# Substitutions in a minibinder against ribosome maturation factor RimM

The target was RimM from *Microvenator marinus*, a protein that assists maturation of the small ribosomal subunit.

Target sequence: MTSNHRASCCDRNRTSGVFRHRRLSTVNGLIPFGKFGKTHGTQGEVRFWPYNAETEALKKGLVLVLDEIPRDPKGEPLLAQELKVESVRGSDRHFILRLKYVASREDAALLTNLTCSISREVLPKTDPDEWYQSDLIGLPVFTDEAHGREEIGRVAGFIDTPGPFEVMAVEGPRLNGRVLVLWRDEIVKDVNLQTGIVLAEFASWAPEGEELK

Starting design, a 93-residue minibinder: QDNSSSDDKLKIRVKLKKKDNKVYIEIEFPNGDTEERVIDVNDPDDMDEFFEILKIIKEKSKNPYQVIQAIIQFIVSDDEYKVFDISFPKKDQ

Folding the sequences together gives this model.
């Protein structure tokens, strides 16, 4: 029998582990995006280093939100907190940005070494059955309705494993240590970033306090 | 040993070994049935075989999730060898 599919594991979450980016949350779902470098030219352009060099979000119209606004000695803001990208051109290792209302070298110099964030809504959307691992950490994990719809713990992280599968770790006060859940459709029933993860079976459930011999 | 008496059983015995990126899995069910697999964890086709043995455990055990959890814990651990029994009550718990 040769009907064995060669790529069944390759059809899993394509973006697993790509964005392990953790920061303290701010209102409105901002995520860290990059750092400004030195000025470029005399017309207000500035070099920029996105934290993800392969980002596709950096384009005309993107709003960059300064993580901290530079201020004069009297505490007055020197720049707007939100800066809109008017043009982007790349070089081998960084980008050169023109930002709306940043029209001189002096204005651009205020940006040097500052960091910025973007709205999470600007990130490329995943397919409906894909999620970034970083978005799953901390979500509550529940049994399904057939098993009482109980919260058993929260996503603690993902385990590096040999080979083409993912293992989600769940922790909680009712659990003795980490419970390991295979990330497969037969086990992970529902995923909702607002309400949590529902497990369809006990495959990852260990009785509290019981150890195998 | 005769494990074919009533309710199909008191325990499942599992032997696990790792060698050269392969996991050797040997399971003896209470009714005397056995299953053996050699799983190369880097081979997607063998991962399908891994899930098949998990389904067999689910079909033939009253405590399949504890057995499955222990196997996964072994796979992600540094242990190279483990033998364990998982016990469950007879019928009429």

The site on RimM comprised a loop bearing Pro162, Pro164 and Phe165, strand residues including Leu180 and Leu182, and a helical stretch at Ser204 and Trp205. Charged residues, among them Arg178, Arg184 and Glu201, lay in neighboring loops. The binder faced this surface mainly with its second and third helices.

All structures and binding effects were computed rather than measured. Each candidate was made from, and compared with, the best design up to that point, called the working design.

## 1. Phe51Asn + Lys58Arg + Ile68Asp + Phe84Tyr

Binder Phe51 lay against target Arg184 and Lys58 formed a salt bridge with target Glu201, while Ile68 and Phe84 had no stable contacts. The variant was predicted to bind less tightly than the starting design. No reliable placement emerged. Making two hydrophobic helix positions polar may have been costly, but the four substitutions could not be judged separately.

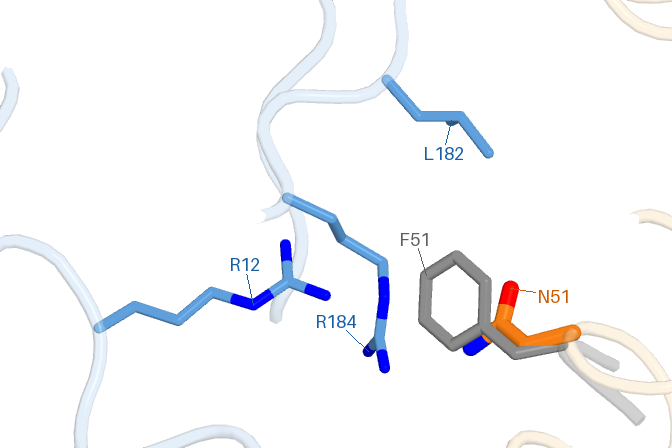
Phe51Asn, overlaid on the earlier pose near target Arg12, Leu182 and Arg184, with the old side chain gray, the new one orange and target residues blue. Each close-up shows one of several predicted models, with close polar atoms joined by dashes; only those that persist from model to model count as bonds in the text.

## 2. Ala70Lys

Ala70, in the binder's third helix, grazed target Leu212. Predicted binding improved, and this candidate became the working design. Lysine found no lasting partner, and binder Tyr65 lost its contact with target Ala203, so the contacts did not explain the gain.

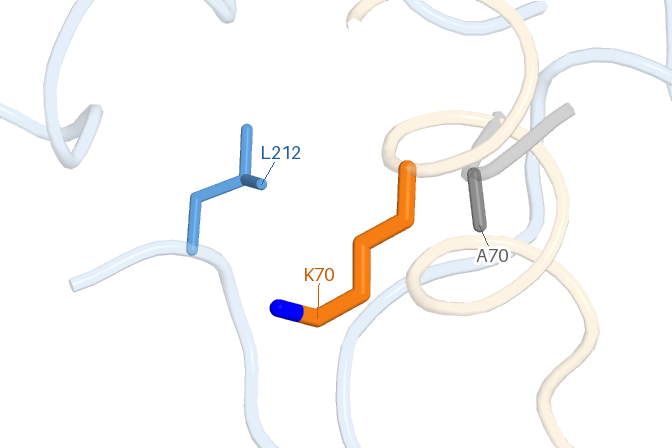
Ala70Lys beside target Leu212.

## 3. Lys55His

Lys55, in the second helix, lightly touched target Phe202. The prediction was that binding went down, and the substitution was dropped. Histidine made no persistent contact and the binder shifted. Its short, polar ring may have suited this aromatic neighborhood less well than a flexible aliphatic chain.

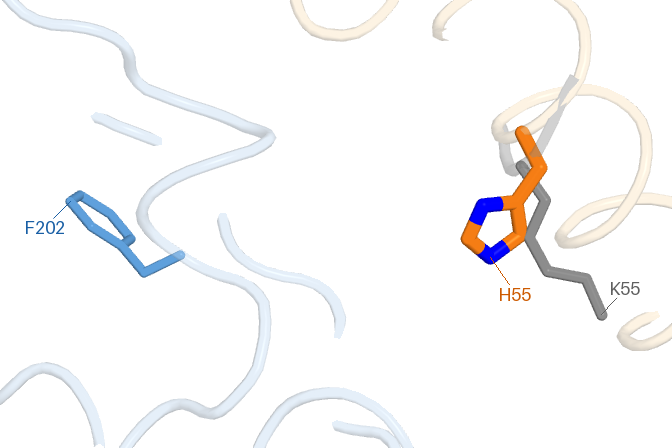
Lys55His beside target Phe202.

## 4. Tyr65Glu

Tyr65, in the third helix, rested on target Trp205 and Pro207. Glutamate was predicted to be detrimental to binding and was not kept. It lay against target Ser204, Trp205 and Ala206, and new contacts appeared elsewhere, including a hydrogen bond from binder Lys58 to Ser204. The cost of placing a charge on a largely nonpolar patch probably outweighed them.

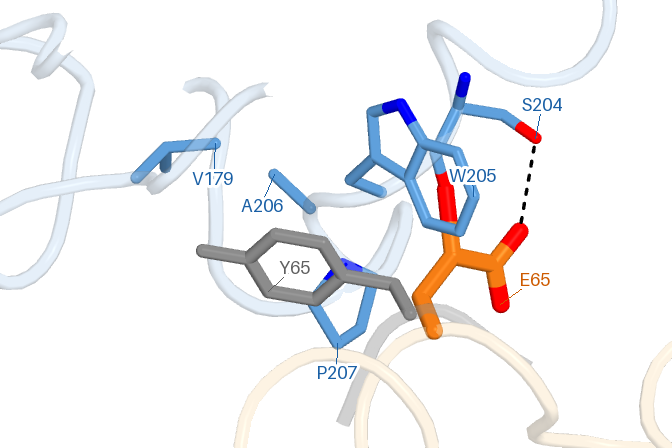
Tyr65Glu with target Val179 and Ser204 through Pro207.

## 5. Pro44Ala

Pro44, early in the second helix, sat against target Pro164. Here alanine raised predicted binding and joined the working design. It only brushed Pro164, but binder Val41 and Val76 reached target Phe165, while Phe50 lost that contact. Removing proline's backbone constraint may have let the binder settle better around the target loop.

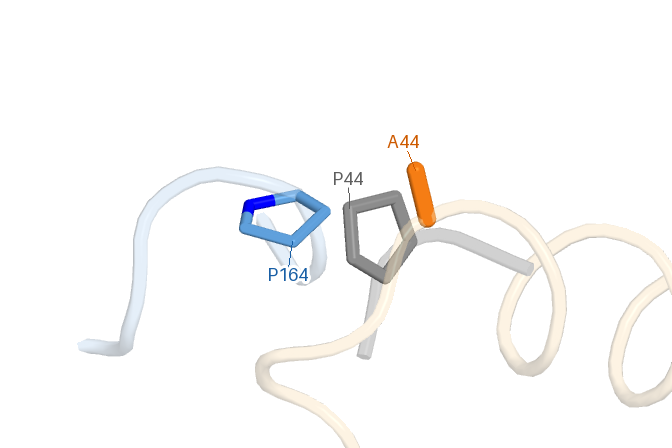
Pro44Ala beside target Pro164.

## 6. Glu52Asp

Glu52, in the second helix, had no regular partner on RimM. The modelled complex was less tight than that of the working design, so glutamate stayed. Aspartate also made no contact, while binder Gln66 lost its hydrogen bond to target Glu211 and Val76 left target Phe165. Any effect was presumably indirect.

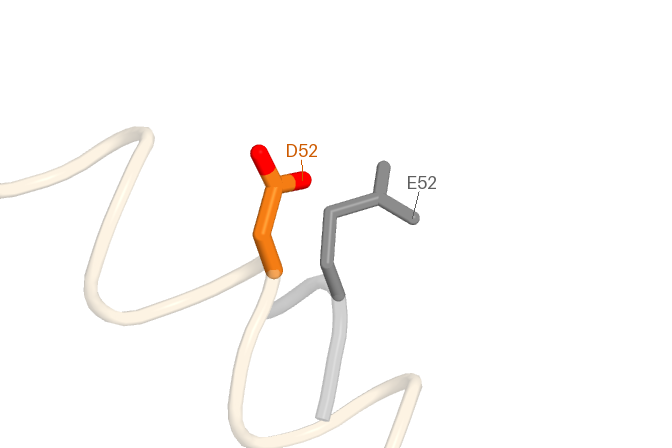
Glu52Asp, with no target residue close enough to draw.

## 7. Tyr65Gly

Binder Tyr65 now covered target Trp205, Ala206, Pro207 and Glu211. With glycine, predicted binding was roughly preserved, and the working design was unchanged. Gly65 formed a backbone-to-backbone hydrogen bond with target Ser204, and binder Phe50 regained target Phe165, although the Gln66 hydrogen bond disappeared. Close backbone approach may have compensated for the missing ring without introducing a charge.

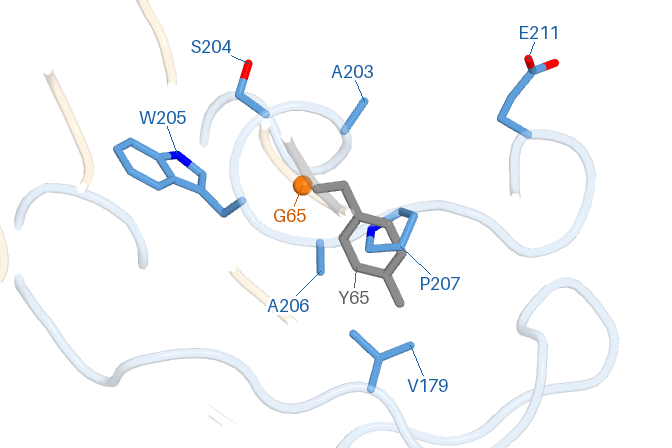
Tyr65Gly with target Val179, Ala203 through Pro207, and Glu211.

## 8. Met47Phe

Met47, in the second helix, nestled against target Pro164 and Phe165. Computed binding fell sharply, and methionine was retained. Phenylalanine touched only Phe165, the binder moved, and its Val41 and Val76 lost hold of that same target ring. A rigid aromatic group probably could not follow the loop's contour as flexible methionine did.

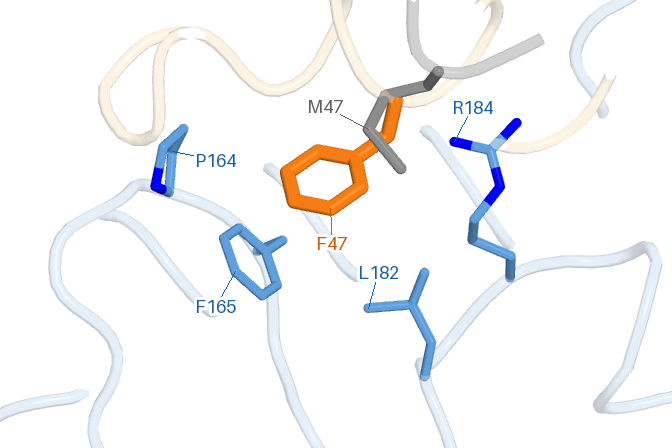
Met47Phe among target Pro164, Phe165, Leu182 and Arg184.

## 9. Ile75Tyr

Ile75, in the third helix, also contacted target Phe165. Tyrosine was predicted to be strongly detrimental and was discarded. The variant could not be placed on RimM with any certainty. A longer side chain with a polar tip may have overfilled the hydrophobic space beside Phe165.

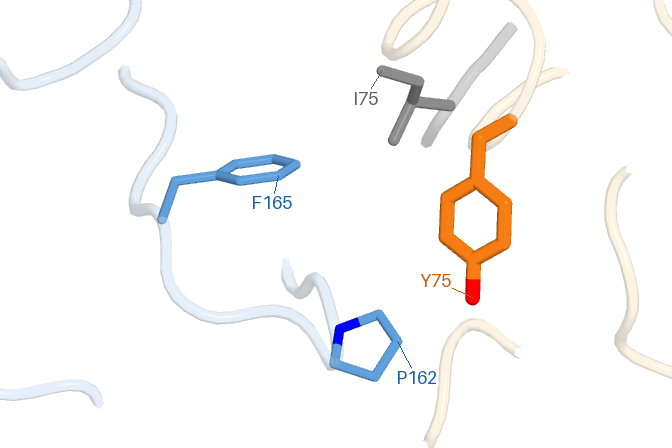
Ile75Tyr near target Pro162 and Phe165.

## 10. Asp48Pro

Asp48, in the second helix, formed a salt bridge with target Arg184. Proline greatly lowered predicted binding and was rejected. The bridge vanished and the binder shifted, separating its Phe50 from target Leu182 and its Phe51 from target Glu186 and Ile187. Proline has neither a charge nor a backbone amide hydrogen, so the lost ion pair and a distorted helix could both have contributed.

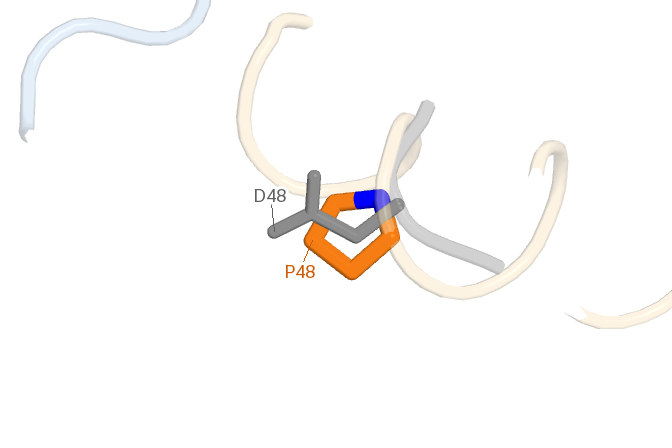
Asp48Pro, with the old binder overlaid on the new pose and no target residue close enough to draw.

## 11. Tyr65Lys

Binder Tyr65 still spanned target Trp205, Ala206, Pro207 and Glu211. The lysine variant was predicted to bind far less tightly, and tyrosine remained. Lysine kept only the Pro207 contact. As with glycine, binder Phe50 gained target Phe165 and the Gln66 hydrogen bond was lost, so those changes hardly accounted for the decline. Together, the variants suggested that this patch tolerated losing the ring better than receiving a charge of either sign.

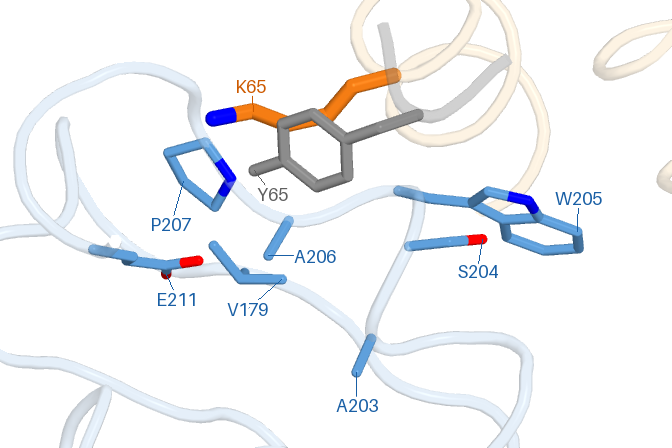
Tyr65Lys with target Val179, Ala203 through Pro207, and Glu211.

## 12. Leu54Phe

Leu54, in the second helix, made marginal contact with target Leu182. Modelled binding was severely impaired, so leucine was kept. Phenylalanine reached target Trp205 and binder Val76 gained target Thr161, but Val41 and Val76 lost target Phe165, and the Gln66 hydrogen bond broke. The added bulk may have won one aromatic contact at the expense of the wider fit.

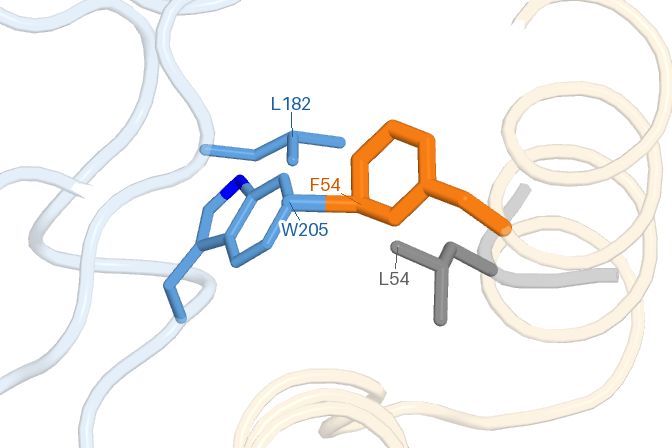
Leu54Phe with target Leu182 and Trp205.

## 13. Lys55Ile + Glu59Lys + Ile72Leu + Gln73Glu

In the second helix, Lys55 and Glu59 had no stable target contacts. In the third, Ile72 lay against target Val167 and Leu180, and Gln73 skimmed Leu180. Predicted binding went up, and all four substitutions entered the working design.

Ile55 met target Trp205, Lys59 remained unpaired, and Leu72 kept Leu180 but not Val167. Glu73 leaned on Leu180 and formed a salt bridge with target Arg178. Binder Ile39 and Phe50 gained target Phe165, while Val76 exchanged it for Thr161. The hydrophobic contact with tryptophan and the new ion pair were plausible contributors, but neither was tested alone.

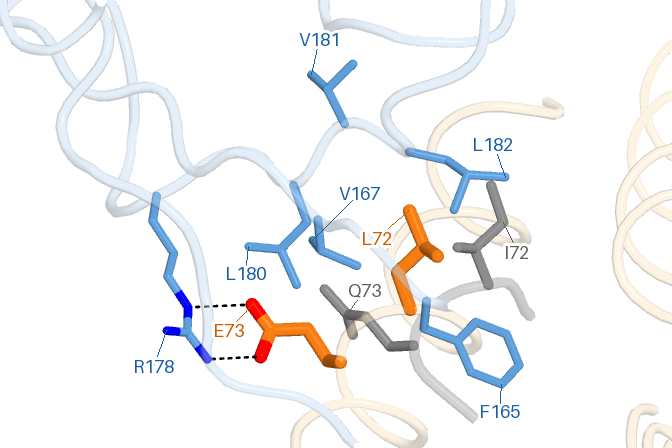
Ile72Leu and Gln73Glu with target Phe165, Val167, Arg178, Leu180, Val181 and Leu182.

## 14. Glu52Asp

In the updated working design, binder Glu52 still lacked a target partner. Aspartate was predicted to be about neutral and was not adopted. It made no contact, and the rest of the interface held. The earlier penalty therefore seemed to depend on the surrounding sequence rather than on any direct role for this residue.

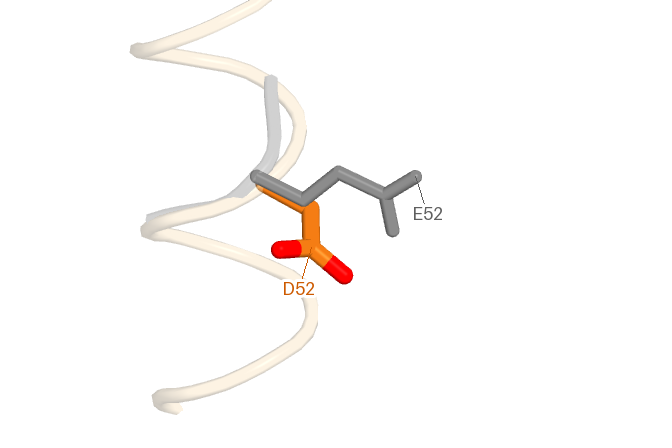
Glu52Asp in the updated design, with no target residue close enough to draw.

## 15. Glu49Arg

Glu49, in the second helix, likewise had no lasting contact with RimM. Arginine lowered computed binding substantially and was set aside. It found no partner, while binder Phe51 and Ile55 lost target Trp205 and Val76 lost target Thr161. The charge reversal may have disturbed the helix or its electrostatic surroundings, though no direct contact explained the loss.

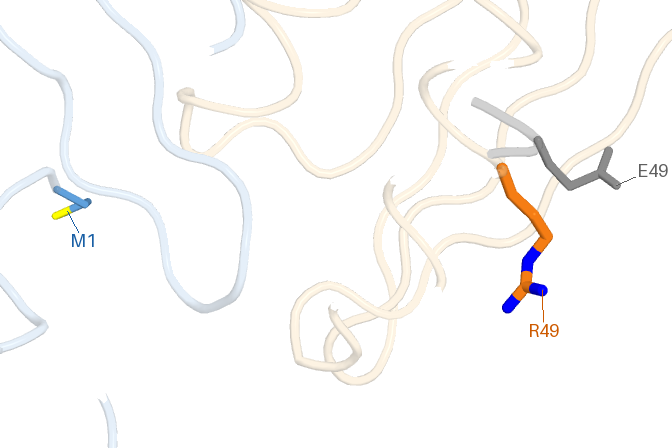
Glu49Arg near target Met1.

## 16. Asn63Leu

Asn63, in the loop before the third helix, made no regular target contact. The modelled complex was much weaker, and asparagine stayed. Leucine grazed target Phe202 and Ala203, and the binder moved. Its Tyr65 gained hydrogen bonds to the backbone of target Leu180 and Leu182, but Ile39 and Phe50 left target Phe165, and Phe51 left target Ile187. Asparagine often caps the start of a helix, and losing such a cap may have altered the fit.

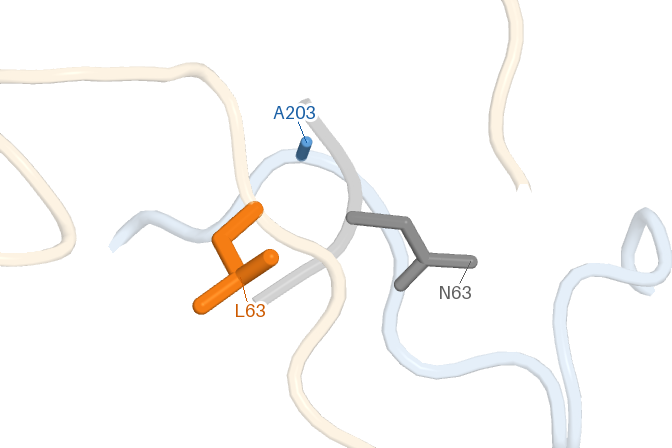
Asn63Leu near target Ala203, with the old binder overlaid on the new pose.

## 17. Ile68Phe

Ile68, in the third helix, now rested against target Trp205. Predicted binding was impaired, so isoleucine was retained. Phenylalanine contacted target Leu182 instead, and the binder was displaced. Its Tyr65 and Leu72 found new partners, but Ile39 and Phe50 lost target Phe165, and Met47 lost target Pro164. The larger ring probably pried the binder away from that loop.

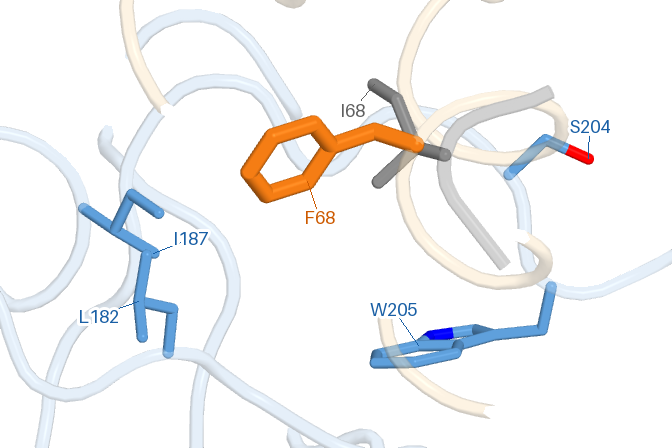
Ile68Phe among target Leu182, Ile187, Ser204 and Trp205.

## The final design and the preferences of RimM

Candidate 13 was the best overall, carrying Pro44Ala + Lys55Ile + Glu59Lys + Ala70Lys + Ile72Leu + Gln73Glu. It was predicted to bind far better than the starting design, with a well-defined interface.

Final sequence: QDNSSSDDKLKIRVKLKKKDNKVYIEIEFPNGDTEERVIDVNDADDMDEFFEILIIIKKKSKNPYQVIQKILEFIVSDDEYKVFDISFPKKDQ

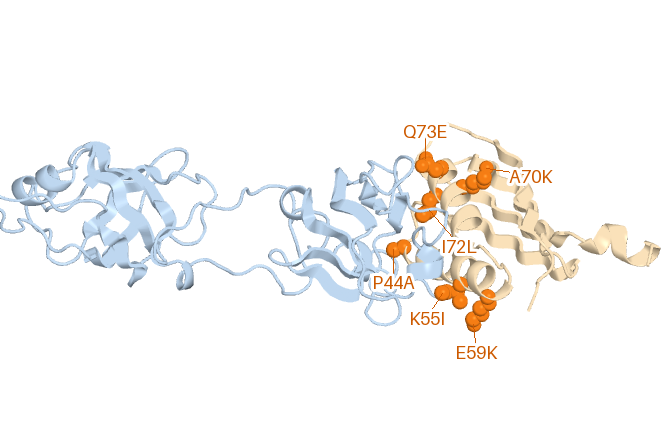
The final complex, with the target pale blue, the binder pale orange and the side chains that differ from the start as orange spheres.

The predictions favored hydrophobic coverage of three adjoining target patches. Phe165 was surrounded by binder Ile39, Met47, Phe50 and Ile75. Trp205 was covered by binder Phe51, Leu54, Ile55, Tyr65 and Ile68. Leu180 met binder Leu72 and Val76, with Gln69 hydrogen-bonding to its backbone.

Complementary charges accompanied this core: binder Asp48 paired with target Arg184, Glu73 with Arg178, and Lys58 with Glu201. Away from the main contacts, the models preferred alanine at binder position 44 and lysine at 70, and favored keeping Glu49 and Asn63.

They disfavored charge at binder position 65, histidine at 55 and proline at 48. Most consistently, they favored aliphatic side chains at 47, 54, 68 and 75, where each aromatic replacement weakened predicted binding.